Side-chain swaps in a minibinder against shikimate kinase

An arginine on a loop of a gammaproteobacterial shikimate kinase marked this site, contacting several acidic side chains of a 92-residue helical minibinder. Around it lay more basic residues, a pair of loop leucines and a hydrophobic helix face.

Target sequence: MVKTHIFLVGPMGAGKSSVGKSLAKTLKRPFLDLDSEIERRTGADIQWIFDMDGEDGFRDRESKIFSQIIEEKKCAVIATGGGLVLKKENRKLLASSGIVIYLFASKEQLIQRTKRDKKRPLLQVEDRAKVISEILDQRDPLYREVADIVFKSGSGHLSKTVKKLADKLEGDQNLAKVCKKNNQ

Starting binder: MTEAERKRYKRAVREAREAFLEAGEAYVRGKGLEPRLTRRFKRAARRHFRALMAMLDAVGDSDPTLRAGVLDALLRLYLEIDEFEEAAERAR

Predicted starting complex, target first:
């Protein structure tokens, strides 16, 4: 099967949507945010996590829509939800359908990115570090399992991060074969 | 966790989220400078957080898929609080 997509995986707060949008623009590919597309197709936001059919119902809808998008689109840059990797069938689809980039961010970086004001946070945050640690302990091995590239986002400039990533994709001969812009 | 308990936790989270989003929008309209709107926003954020934590505690390890969803909702809440605070500052 020919790999045609570029996937961004990683936890919420890692910058997948912003990096993905900018990378897609640089590579002249369409951009999709999978969570936004699921919300558009289902009409639900966080509520679908708490649907009366339960969390398994959400994961099934996520997998179905993910599979549909892979077949419907060509050569897309796709930012994925942080929990997509939890199901083995989704990990298989990622691996067979495109190049997978794990946007790595350390626990410390994610904690800082989920704080606005280090001096006086609006909400006390003792459990924030525990929540982030649990998410990463569970999912970091899964992100690494599916990743073709583990890319540590730098501080500061989005454009520099995107430039480095685009160069890496173009400079690696095996990675450069992922869907050339000739849609023929 | 029983089906009845699951429904109660889900309803509490849904109600708290609705109140949180409404309070966040009002907080932004007040530019973060209206003490009553700030208190309402903080209270709504804490209630949403506590509803999610209560559900997380009740789920424990019994439903790993549901637990993962509650953790995602907690992380989203942290990000949304920051986004509301940024929007309010920007509106000044």

That arginine was the target's Arg116. The binder's third helix ran past it and supplied most of the interface, while the second helix met the target's Leu122 and Leu123, and the first its Phe50. All structures and outcomes here were computed, and none was measured. Each mutant was made from the best design so far, the incumbent, and compared with it.

Mutant 1. The swap was K42E, and predicted affinity improved. In the second helix, lysine and glutamate both rested against the target's Leu122, so direct contacts did not explain the gain. A negative charge may have better suited a target loop bearing Lys115, Arg116 and Arg120. The binder's Arg6 also gained a salt bridge to target Glu55, and its Leu79 reached target Gly13. Glu42 was carried forward.

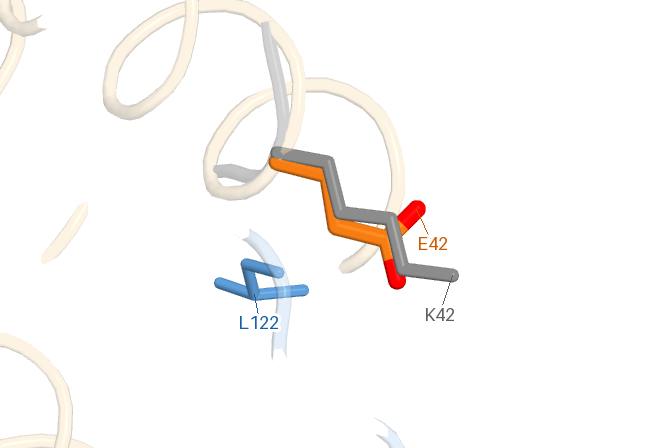
K42E beside the target's Leu122, with the old side chain in gray, the new one in orange and the target residue in blue. The close-ups each come from a single predicted structure, whose polar contacts are dashed; the text goes by what most predictions agree on, which may be fewer bonds.

Mutant 2. The binder with R14S was predicted to match the incumbent. Serine, like arginine, lay against the target's Phe50 from the first helix, suggesting that neither length nor charge mattered much here. Arg14 stayed.

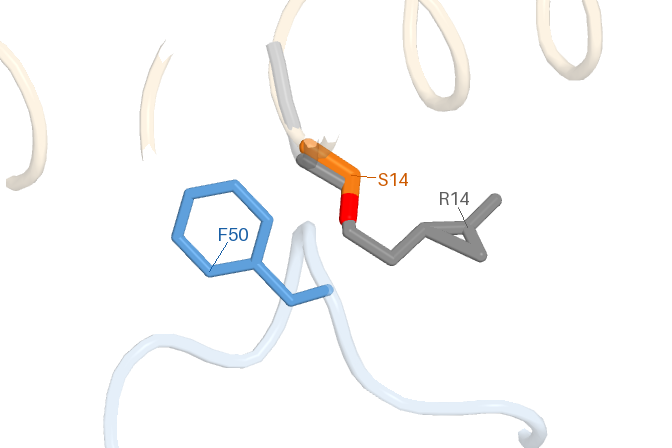
R14S beside the target's Phe50.

Mutant 3. What D82W did to modelled binding was weaken it. Asp82, in the binder's third helix, had touched the target's Thr114 and Arg116, whereas tryptophan kept only Arg116. Binder Arg6 and Asp63 also parted from target Glu55. The indole was perhaps too bulky to settle against this loop, and the swap was dropped.

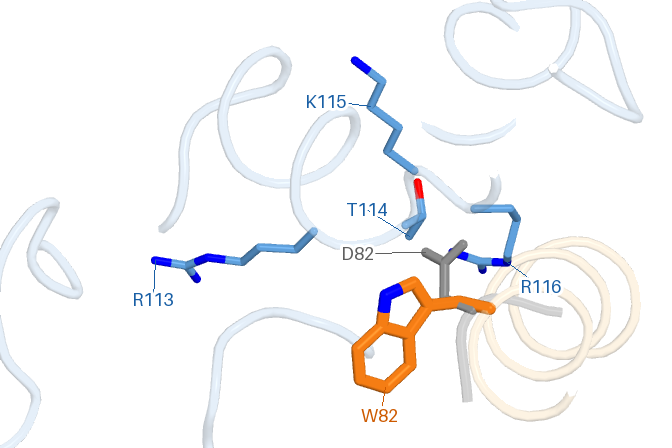
D82W with the target's Arg113, Thr114, Lys115 and Arg116.

Mutant 4. When R6K was evaluated, the binder was predicted to bind as strongly as the incumbent. The first-helix arginine had formed a salt bridge with the target's Glu55, while lysine found no lasting partner. That bridge apparently contributed little. The incumbent stood.

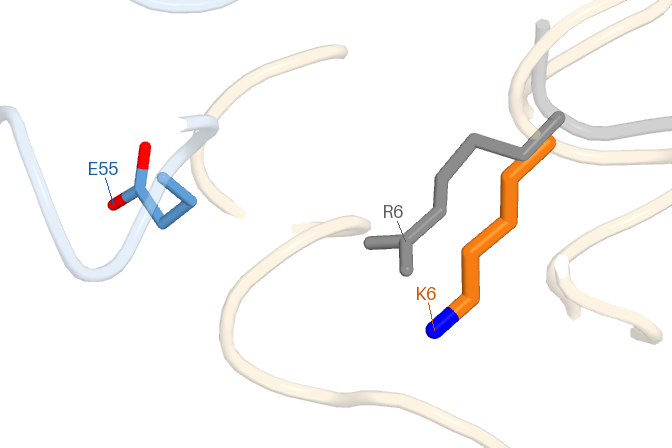
R6K near the target's Glu55.

Mutant 5. Calculations indicated that V13I with T65M was neutral toward complex formation. Isoleucine kept valine's contact between the first helix and the target's Phe50. In the third helix, threonine had leaned on target Glu55, and the longer methionine reached target Arg59 and Leu86 instead. The exchange brought no apparent net benefit, and neither swap was kept.

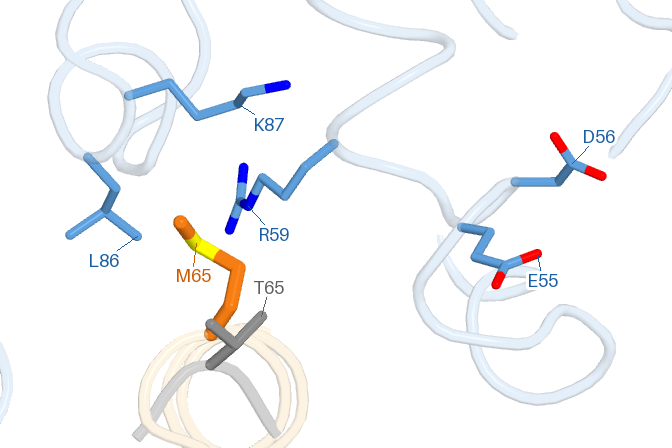
T65M among the target's Glu55, Asp56, Arg59, Leu86 and Lys87.

Mutant 6. With F49H installed, the design was predicted to be a superior binder. Both rings reached from the second helix to the target's Leu123 and Asp127, but a polar imidazole was plausibly a better neighbour for the carboxylate. The gain came despite the loss of the binder's Arg6 salt bridge and of a hydrogen bond from its Tyr78 to the backbone of target Arg128. This mutant became the incumbent.

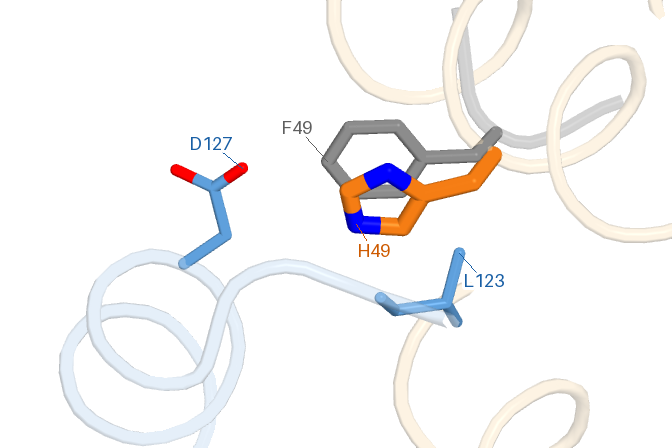
F49H beside the target's Leu123 and Asp127.

Mutant 7. Next came Y78F, and predicted affinity was maintained. The third-helix ring still lay against the target's Leu123, Arg128 and Val131, though no longer its Thr114, and binder His49 gained a hydrogen bond to target Asp127. The hydroxyl thus seemed dispensable, but Tyr78 stayed.

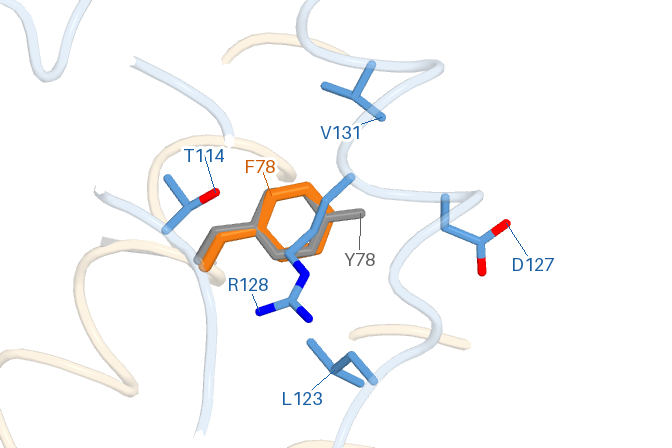
Y78F among the target's Thr114, Leu123, Asp127, Arg128 and Val131.

Mutant 8. The binder with I81V was predicted to outbind the incumbent. The third-helix isoleucine had touched the target's Leu122 and Leu123, and valine touched only Leu122. However, binder Arg46 now met target Leu122, and binder Leu77 met target Leu123. Trimming one carbon may have let both helices settle around the leucine pair. Val81 was carried forward.

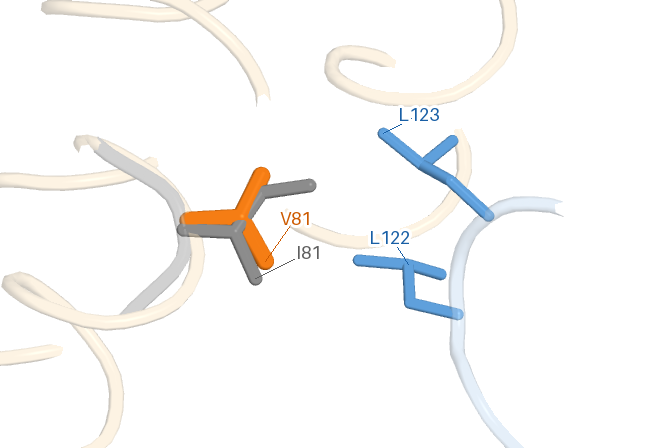
I81V beside the target's Leu122 and Leu123.

Mutant 9. The effect of R6Q was to leave computed binding as it was. By now the binder's Arg6 had no persistent partner on the target, and glutamine found none either, so there was probably little to lose. The incumbent was unchanged.

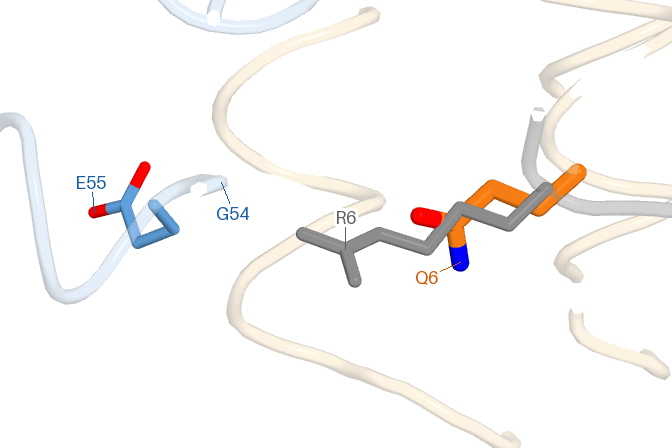
R6Q near the target's Gly54 and Glu55.

Mutant 10. A45T and Y78L were evaluated together, and this binder was predicted to bind far more weakly than the incumbent. In the second helix, threonine kept alanine's contact with the target's Leu122. Leucine at binder position 78 retained target Leu123 and Arg128 but traded Val131 for Thr114. Binder Met53 also lost target Asp127, and binder Leu75 lost target Ile132. Removing the ring may have loosened the hydrophobic centre, or threonine may have crowded the loop; the paired swaps left this unresolved. Both were dropped.

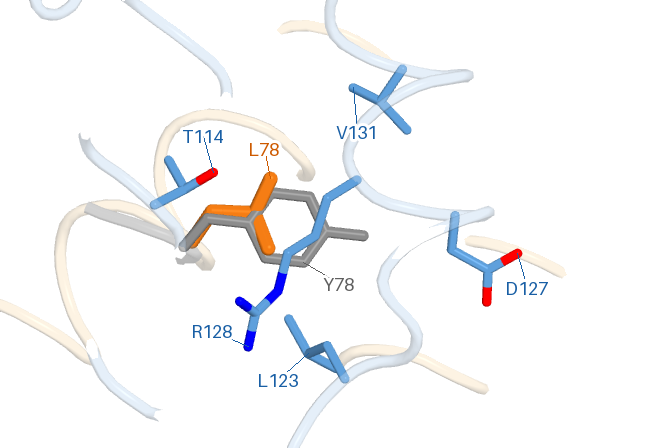
Y78L among the target's Thr114, Leu123, Asp127, Arg128 and Val131.

Mutant 11. Calculations indicated that H49D with D82V favored complex formation. The binder's Asp82 had only grazed the target's Arg113 and Thr114, whereas valine sat against Thr114. Binder Asp49 kept histidine's contact with target Leu123 but put a negative charge near target Asp127, ordinarily a cost. Elsewhere, the binder's Glu42 formed a salt bridge with target Arg116, and its Tyr78 and Leu79 reached target Thr114 and Arg113, respectively. A closer fit along this stretch may have outweighed the repulsion, although neither swap could be credited alone. Both were kept.

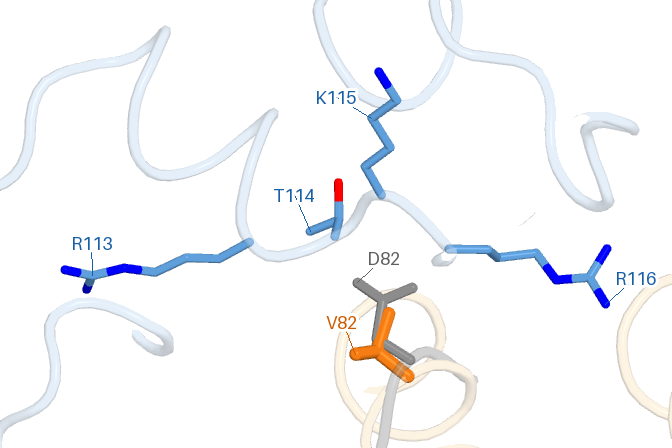
D82V with the target's Arg113, Thr114, Lys115 and Arg116.

Mutant 12. With R11D installed, the design was predicted to be an equivalent binder. Neither side chain engaged the target consistently from this first-helix position, which probably explained why even a charge reversal was tolerated. Arg11 stayed.

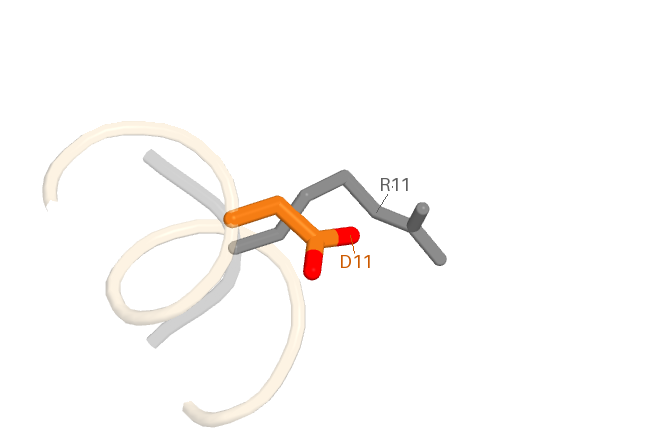
R11D, with no target residue close enough to be drawn.

Mutant 13. The swap was L75I, and predicted affinity worsened. The third-helix leucine had nestled against the target's Met12, Ile132 and Ile135. Isoleucine kept these and added Val131, while binder Leu79 lost target Arg113. The contacts alone gave no clear reason, but branching next to the backbone may have suited the helix or the pocket less well. Leu75 was retained.

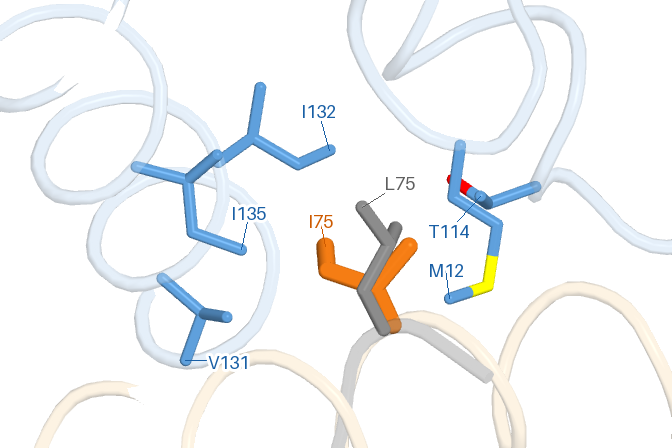
L75I among the target's Met12, Thr114, Val131, Ile132 and Ile135.

Mutant 14. The binder with L75V was predicted to underperform the incumbent. Valine held the target's Met12 and Ile135 but fell short of Ile132, and binder Leu79 again lost target Arg113. Since isoleucine had reached Ile132 and still fared worse, their shared β-branched shape seemed a likelier cause than length alone. The incumbent stood.

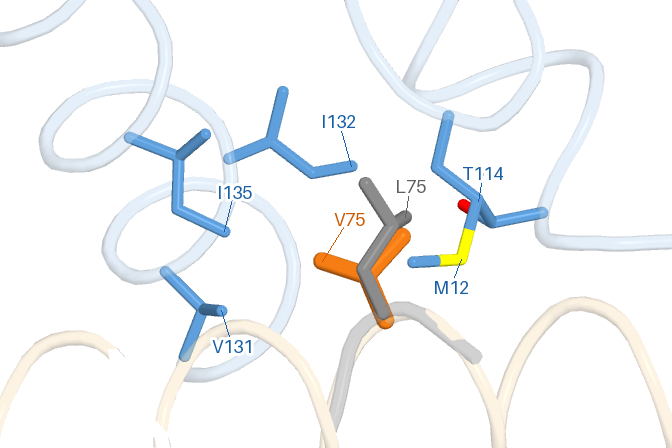
L75V among the target's Met12, Thr114, Val131, Ile132 and Ile135.

Mutant 15. What K10R and E85D together did to predicted binding was leave it unchanged. In the first helix, lysine had touched the target's Asp51 and paired with its Glu55, whereas arginine only brushed that region. In the third, aspartate preserved glutamate's salt bridge to target Arg116 but gave up the accompanying packing. Retaining both charges may have sufficed. Neither swap was adopted.

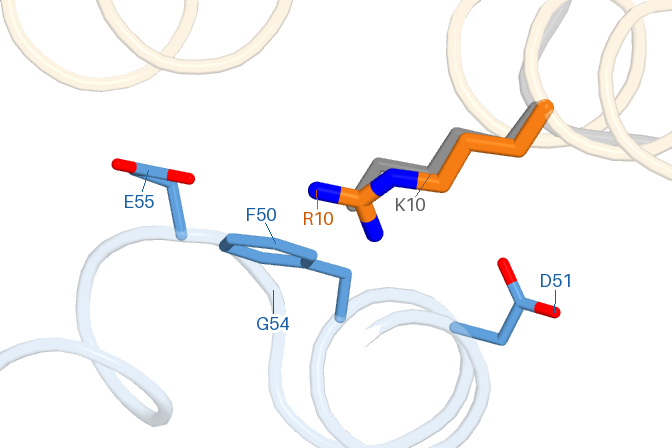
K10R near the target's Phe50, Asp51, Gly54 and Glu55.

The best design overall was mutant 11, which differed from the start by K42E, F49D, I81V and D82V. It was predicted to bind far better than the starting design, and its interface was modelled with confidence.

Final binder: MTEAERKRYKRAVREAREAFLEAGEAYVRGKGLEPRLTRRFERAARRHDRALMAMLDAVGDSDPTLRAGVLDALLRLYLEVVEFEEAAERAR

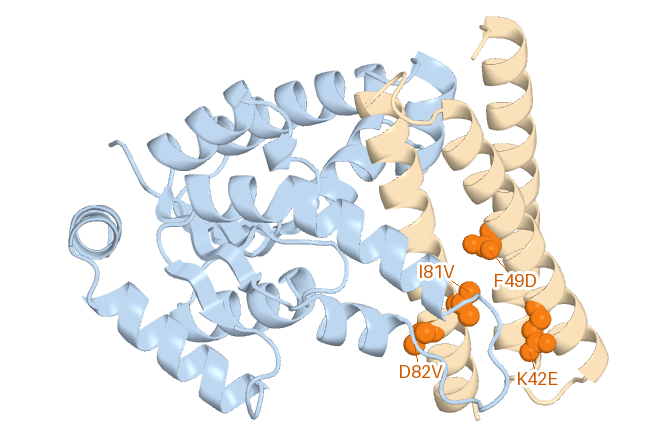
The final complex, with the target in pale blue, the binder in pale orange and the side chains that differ from the start as orange spheres.

The predictions favored a hydrophobic face on the binder's third helix, set against the target's Met12, Thr114, Leu123, Val131, Ile132 and Ile135. Flanked by the binder's Leu71 and Leu79, position 75 did best with leucine, and position 78 accepted either tyrosine or phenylalanine. Compact valines suited binder positions 81 and 82, the latter tested only alongside Asp49. At 49, histidine was preferred to phenylalanine.

Around this core, the favored design offered acids to the target's arginines: binder Glu42 and Glu85 to Arg116, Glu42 also to Arg120, and the unvaried Asp72 to Arg59 and Arg139. The first-helix swaps made little difference. The choices to avoid, by these predictions, were isoleucine or valine at binder position 75, tryptophan at 82 and, above all, leucine at 78 combined with threonine at 45.